# Shaping a nanobody against a cupin barrel

The target, an actinomycete Cupin 2 conserved barrel domain-containing protein: MSGAPDPRRSRAEAPGHAEPWDELGTELVLDEERVKCWIETVPPGERRPAHTHRHPWVTIVLSGAFCESLTEHGELIKKASLETGRVIFNRGDDLPMRHYVRNISDRTLTMVAIELRDGKD

The starting nanobody: EVQLVESGGGTVQPGGSLRLSCEVSGTISSNSLMGWDRQAPGKQRELVATILSNGETYYADSVKGRFAISRDKDKNTVYLEMNNLKPEDTAVYYCDVNDNDDRSPFERSSWGQGTQVTVSS

Co-folded model of the target and the binder:
Amino acid sequence: MSGAPDPRRSRAEAPGHAEPWDELGTELVLDEERVKCWIETVPPGERRPAHTHRHPWVTIVLSGAFCESLTEHGELIKKASLETGRVIFNRGDDLPMRHYVRNISDRTLTMVAIELRDGKD
Amino acid sequence: EVQLVESGGGTVQPGGSLRLSCEVSGTISSNSLMGWDRQAPGKQRELVATILSNGETYYADSVKGRFAISRDKDKNTVYLEMNNLKPEDTAVYYCDVNDNDDRSPFERSSWGQGTQVTVSS
Repeated sequence: MSGAPDPRRSRAEAPGHAEPWDELGTELVLDEERVKCWIETVPPGERRPAHTHRHPWVTIVLSGAFCESLTEHGELIKKASLETGRVIFNRGDDLPMRHYVRNISDRTLTMVAIELRDGKD
Repeated sequence: EVQLVESGGGTVQPGGSLRLSCEVSGTISSNSLMGWDRQAPGKQRELVATILSNGETYYADSVKGRFAISRDKDKNTVYLEMNNLKPEDTAVYYCDVNDNDDRSPFERSSWGQGTQVTVSS
């Protein structure tokens, strides 16, 4: 529930409409022209809101879990074992792309999402 | 290329048991996840069970304690033992393989053609 674009959105007022969510995690921790970095935390059995990837990104798993990736309509895309310490480069071949993650293990998933921007946008 | 052939489906009464088998041919990575998904009429495809290369297993909450996934590494075959079957277990069951080394949360699993399980009173 990061209030991003934090200067552009009301902090306490989430929109009541179907606008795409562009936040990649629960907490924005770095916001630079060429790099944005998020921490994403998903407790056991929980999911995050569907969100949209618009740039290539790197995922670093800080605390691993077993998860599924789903379309915003709940259709299973992929299952993933996200082991602690794993680093994944997501090239973004089919962007923009919208999905959410659901943690189906009994451990908390914590990841860093590092969005790689080319700086022209 | 990976090919998946499911078998073992059928019609049973509530409380009955079935054993599904999936033969996997072709080359799969040593870090691939293997498992079963299902799709009931009018519903989205959902995870049923997954077995990791290290033997860890994960199940949907709706089947925990009733279903057991196992793998025969010598035959490259995955099994799903289904016990105490209920009408809500009626679905087409798909064997799946997920390459856990894939770099995209959007790349879909490989699935077979499915085997029908019908639980009717």

The site centres on the target strand from Ile77 to Leu82, flanked by Phe66, Trp57 and Arg86. The binder meets it with its three CDR loops and part of its framework, where Asp37 joins CDR3's Asp96 in salt bridges to target Lys79. Numbering runs sequentially along each chain, without an antibody scheme.

All structures and outcomes here are a model's predictions, unverified by experiment. Each design modifies the incumbent, the best sequence so far.

## Design 1

Problem: Suppose we introduce p.Tyr58Glu + p.Asn100Tyr + p.Ser109Thr. What happens to binding?

Solution: Predicted binding decreases sharply, and the model cannot place the binder reliably. In the incumbent, CDR2's Tyr58 rests on target Phe66 and hydrogen-bonds to target Arg107, while CDR3's Asn100 and Ser109 bond to the target's backbone. Losing the ring or the compact amide could be responsible.

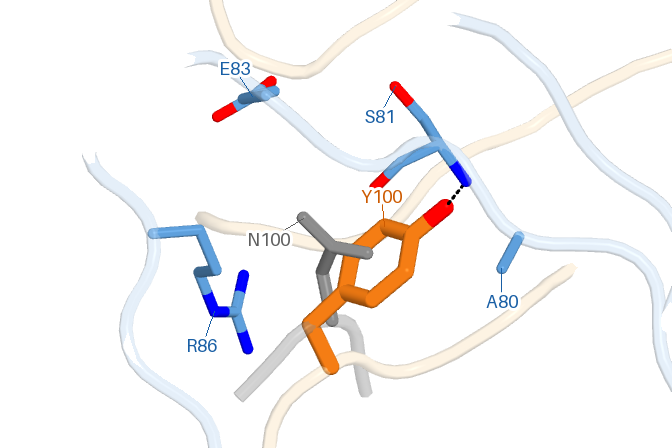
Binder p.Asn100Tyr near target Ser81 and Arg86, with the old side chain gray, the new one orange and target residues blue. Dashes in these pictures mark polar contacts in a single prediction; the description keeps to bonds found in a majority of the models.

## Design 2

Problem: How does p.Met34Leu + p.Arg103Lys + p.Pro105Trp alter recognition of the target?

Solution: Predicted recognition improves, making this the incumbent. CDR3's Pro105 lay against target Trp57 and His99; the broad indole instead reaches target Lys78, Ala80, Ile88 and Val101. Covering that largely nonpolar surface is the likeliest gain, since binder Leu34 makes no lasting contact and Lys103 only grazes the target.

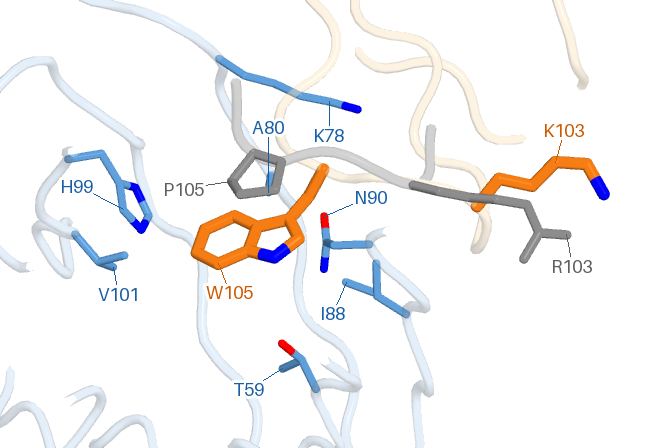
Binder p.Pro105Trp + p.Arg103Lys, with target Lys78, Ala80, Ile88 and Val101.

## Design 3

Problem: Would p.Leu33Ser + p.Glu107Asp be worth keeping?

Solution: No, predicted binding declines. CDR1's Leu33 covers target Phe66 and Lys79 through Ser81, and small, polar serine loses that footing. Binder position 107 is marginal with either acid, so the lost hydrophobic packing probably matters more.

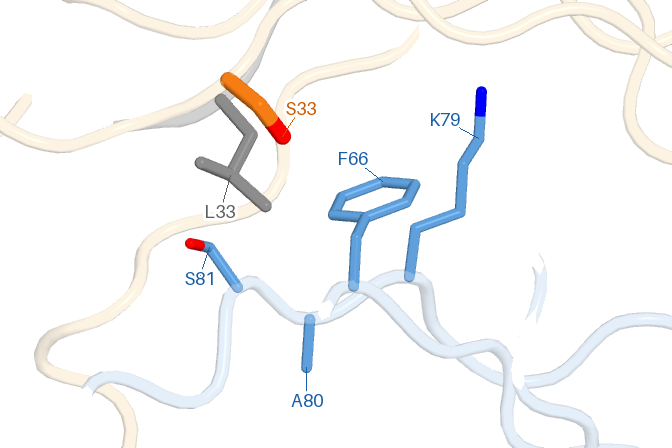
Binder p.Leu33Ser, with target Phe66, Lys79, Ala80 and Ser81.

## Design 4

Problem: Is p.Leu33Ile + p.Phe106Gly a stronger or weaker binder than the incumbent?

Solution: Neither; it is predicted to bind about equally, and the incumbent stays. Binder Ile33 retains most of leucine's packing. Gly106 gives up the ring's contact with target Trp57, Asn90, Met97 and His99, but binder Trp105 now reaches target Trp57 and Met111, perhaps compensating.

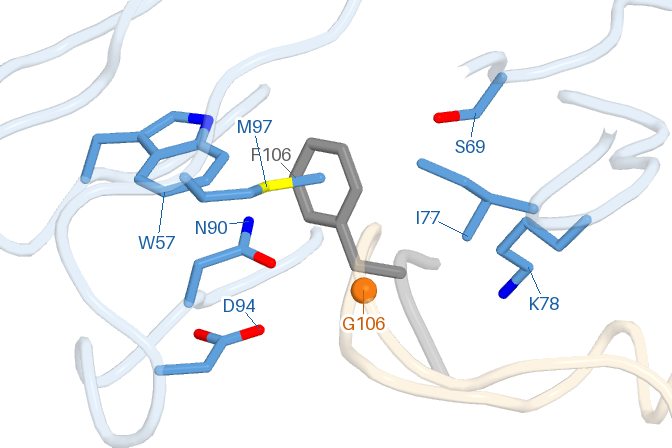
Binder p.Phe106Gly, with target Trp57, Asn90 and Met97.

## Design 5

Problem: Does p.Thr50Gln + p.Tyr58Gly + p.Asn100Lys bind more tightly or more loosely?

Solution: Far more loosely, the model predicts, with no dependable pose. In the incumbent, CDR2's Thr50 touches target Phe66 and hydrogen-bonds to target Lys79. Glutamine may crowd that spot, glycine removes binder Tyr58's ring, and lysine at 100 could repel target Arg86.

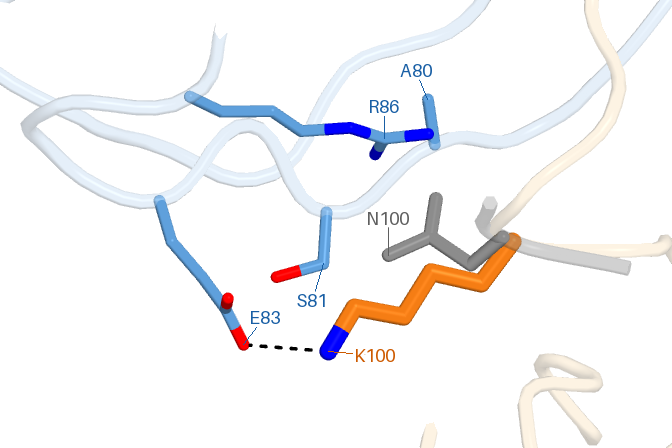
Binder p.Asn100Lys, with target Ser81, Glu83 and Arg86.

## Design 6

Problem: What happens to binding with p.Asp99Glu + p.Asp102Ile + p.Lys103Met?

Solution: Predicted binding decreases. In CDR3, Ile102 trades a salt bridge with target Arg86 for packing on target Ile88. Binder Glu99 loses a backbone hydrogen bond to target Lys78, and Met103 stays peripheral. The added nonpolar contact apparently cannot repay the polar losses.

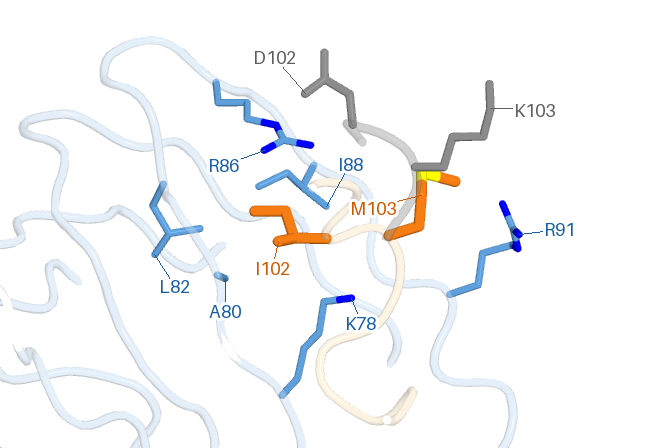
Binder p.Asp102Ile + p.Lys103Met near target Arg86 and Ile88, with the old binder overlaid on the new pose.

## Design 7

Problem: How does p.Asp102Thr + p.Glu107Ser + p.Ser109Lys alter recognition?

Solution: Modelled recognition worsens. Binder Thr102 cannot keep the salt bridge to target Arg86, while positions 107 and 109 only brush the target, before and after. Removing acids and adding a base plausibly suits this lysine- and arginine-rich site poorly.

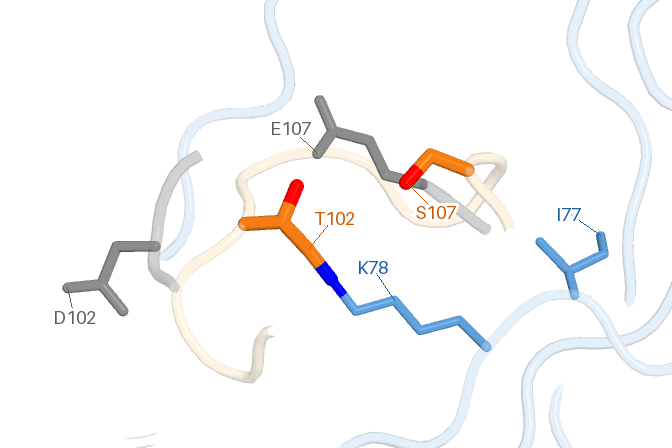
Binder p.Asp102Thr + p.Glu107Ser near target Ile77 and Lys78, with the old binder overlaid on the new pose.

## Design 8

Problem: If p.Thr50Tyr + p.Leu52Arg + p.Asn100Val were adopted, would binding benefit?

Solution: No, predicted binding falls steeply, and no convincing complex forms. Binder Thr50 and Leu52, both in CDR2, sit against target Phe66 in the incumbent, where larger residues may not fit. Valine also lacks the amide that binder Asn100 offers target Ser81 and Arg86.

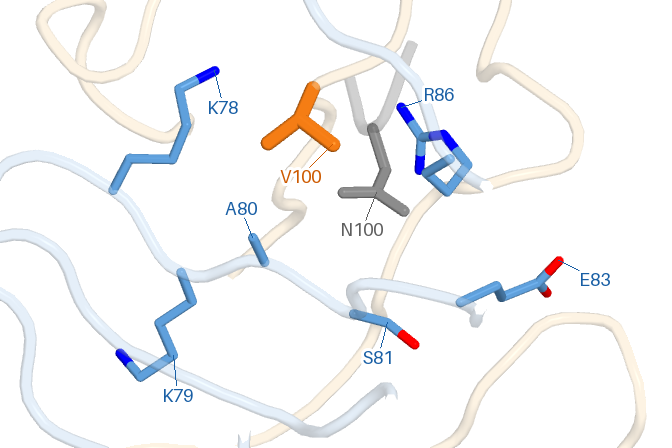
Binder p.Asn100Val, with target Ala80, Ser81 and Arg86.

## Design 9

Problem: Which describes p.Leu52Tyr + p.Phe106Met, a stronger binder or a weaker one?

Solution: A much weaker one by prediction, without a trustworthy pose. Binder Leu52 normally fits against target Phe66 and Ser81, and Phe106 against target Trp57 and Met97. Design 4 tolerates glycine at 106, so suspicion falls on the bulky tyrosine, though methionine is not cleared.

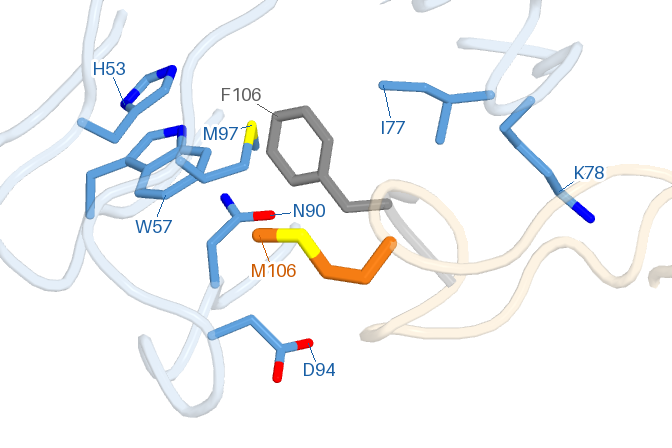
Binder p.Phe106Met, with target Trp57, Asn90 and Met97.

## Design 10

Problem: Relative to the incumbent, is p.Leu33Met + p.Asn98Trp + p.Asn100Phe tighter or looser?

Solution: Looser in the model, and the pose shifts. CDR3's Trp98 lies along target Leu76, Lys78 and Lys79 but drops asparagine's hydrogen bond to the Lys79 backbone. Binder Phe100 loses its predecessor's hydrogen bonds, Met33 covers less than leucine, and Asp37 parts from target Lys79. Bulk seems a poor substitute for these polar contacts.

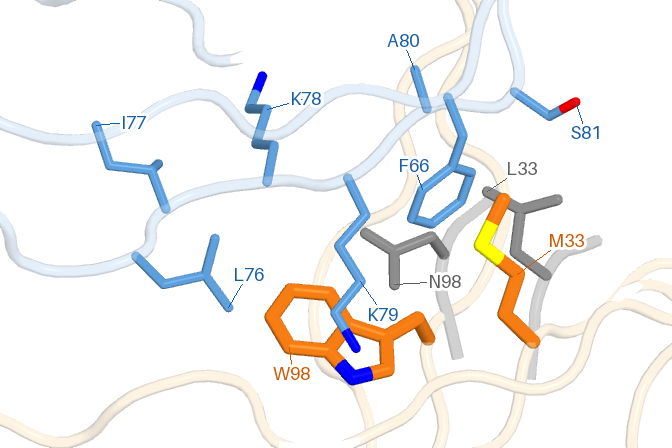
Binder p.Leu33Met + p.Asn98Trp, with target Phe66, Leu76, Lys78 and Lys79.

## Design 11

Problem: We introduce p.Leu33Pro + p.Gly35Ile + p.Asn98Asp. What happens to binding?

Solution: Predicted binding drops heavily, leaving the pose uncertain. All three binder positions adjoin target Lys79 in the incumbent. Proline may distort CDR1, isoleucine may crowd the space glycine leaves, and aspartate cannot donate asparagine's side-chain hydrogen bond.

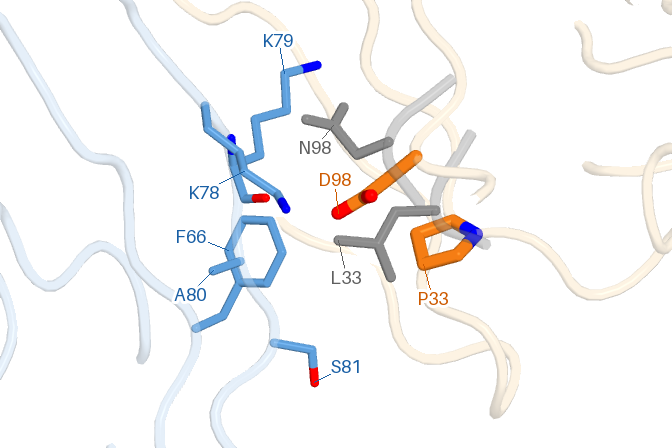
Binder p.Leu33Pro + p.Asn98Asp near target Phe66 and Lys79, with the variant overlaid on the earlier design's pose.

## Design 12

Problem: How does recognition respond to p.Asn98Trp + p.Asp101Trp + p.Asp102Tyr?

Solution: It is predicted to worsen. Binder Trp98 again forfeits the hydrogen bond to target Lys79. Binder Tyr102 gains packing on target Ala80, Leu82 and Ile88, but the bonds from binder positions 101 and 102 to target Arg86 disappear, probably outweighing it.

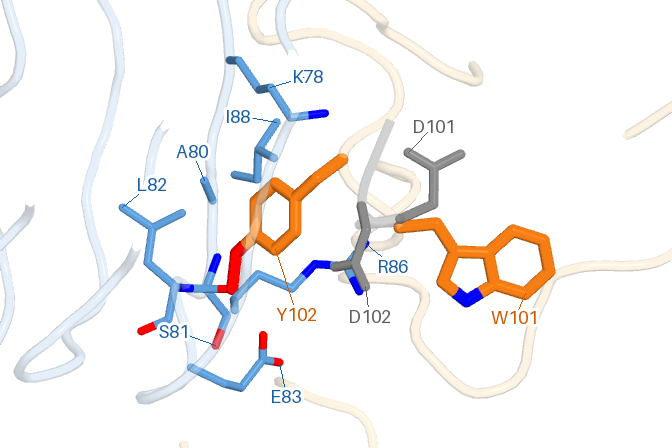
Binder p.Asp102Tyr + p.Asp101Trp, with target Ala80, Leu82, Arg86 and Ile88.

## Design 13

Problem: Is p.Ser32Pro + p.Leu33Ile + p.Ser109Ala worth adopting?

Solution: Yes, predicted binding improves, and this becomes the incumbent. Binder Ala109 pairs backbone to backbone with target Ile77, which serine only skimmed in the previous incumbent. Binder Ile33 keeps hydrophobic contact with target Phe66 and Ala80. Pro32 makes no lasting contact but might stiffen CDR1. The credit cannot be divided.

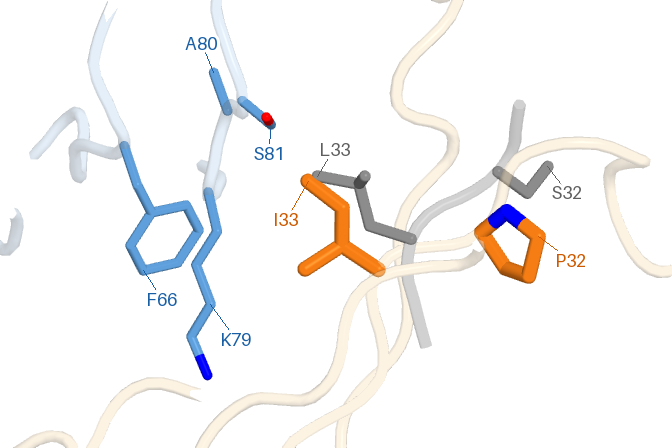
Binder p.Leu33Ile + p.Ser32Pro, with target Phe66, Lys79, Ala80 and Ser81.

## Design 14

Problem: Does p.Leu52Tyr + p.Asp102Glu + p.Trp105Ser make a stronger binder or a weaker one?

Solution: A far weaker one, by prediction. Binder Ser105 abandons tryptophan's extensive packing, including target Trp57, Leu82 and Ile88, a likely major cost. Binder Glu102 keeps the charge yet loses the salt bridge, which in this incumbent goes to target Lys78. Binder Tyr52 still touches target Phe66, but Ile33 and Thr50 no longer do.

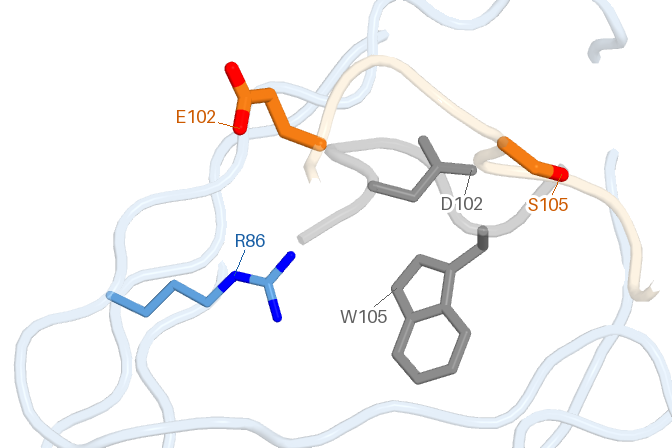
Binder p.Trp105Ser + p.Asp102Glu near target Arg86, with the old binder overlaid on the new pose.

## Design 15

Problem: Is p.Asn98Ser + p.Asp101Thr a tighter or looser binder than the incumbent?

Solution: Tighter, the model predicts, and both replacements are kept. Binder Ser98 preserves asparagine's packing on target Lys78 and Lys79 and its hydrogen bond to the Lys79 backbone. Thr101, like aspartate, scarcely meets target Arg86. Contacts elsewhere are both gained and lost, and do not clearly explain the improvement.

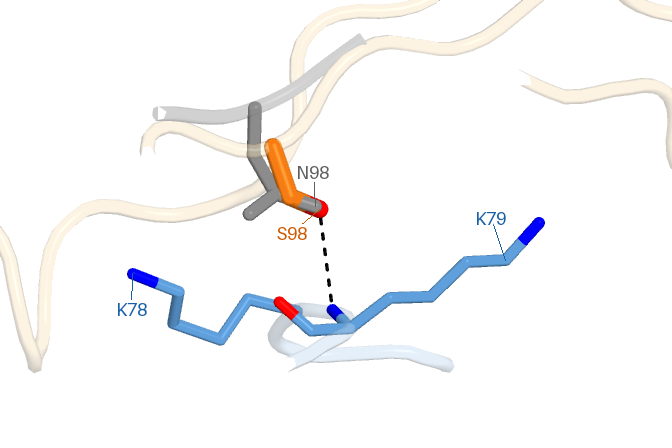
Binder p.Asn98Ser, with target Lys78 and Lys79.

## What this target wants

Design 15 is the best overall, predicted to bind far better than the start. It carries p.Ser32Pro + p.Leu33Ile + p.Met34Leu + p.Asn98Ser + p.Asp101Thr + p.Arg103Lys + p.Pro105Trp + p.Ser109Ala.

Its sequence: EVQLVESGGGTVQPGGSLRLSCEVSGTISSNPILGWDRQAPGKQRELVATILSNGETYYADSVKGRFAISRDKDKNTVYLEMNNLKPEDTAVYYCDVSDNTDKSWFERASWGQGTQVTVSS

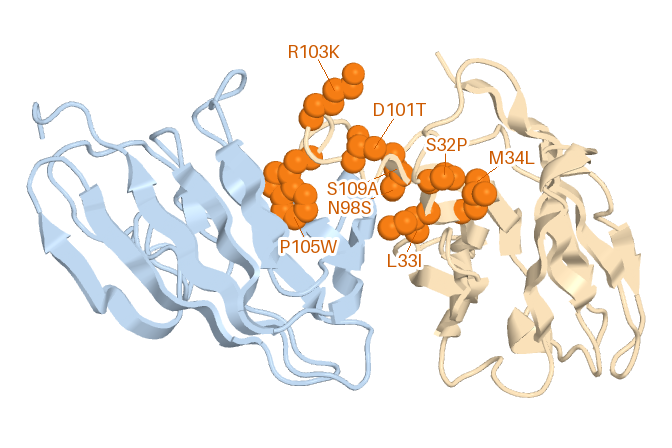
The final complex, with the target pale blue, the binder pale orange and side chains that differ from the start as orange spheres.

The predictions favor a snug cover for target Phe66, made from binder isoleucine or leucine at 33, Thr50, Leu52 and Tyr58. They favor tryptophan at binder position 105, against target Ala80, Leu82 and Ile88, while the neighbouring Phe106 appears less essential.

Along the target's exposed strand, they favor compact hydrogen-bonding residues, serine or asparagine at binder position 98 and asparagine at 100, with Ala109 pairing through its backbone. Binder Asp102 complements target Arg86 or Lys78, and Asp37 and Asp96, never varied, hold target Lys79.

The predictions disfavor larger residues at binder positions 50, 52 and 98, serine or proline at 33, and giving up Tyr58, Asn100, Asp102 or Trp105. Because replacements always come in groups, each preference remains an inference.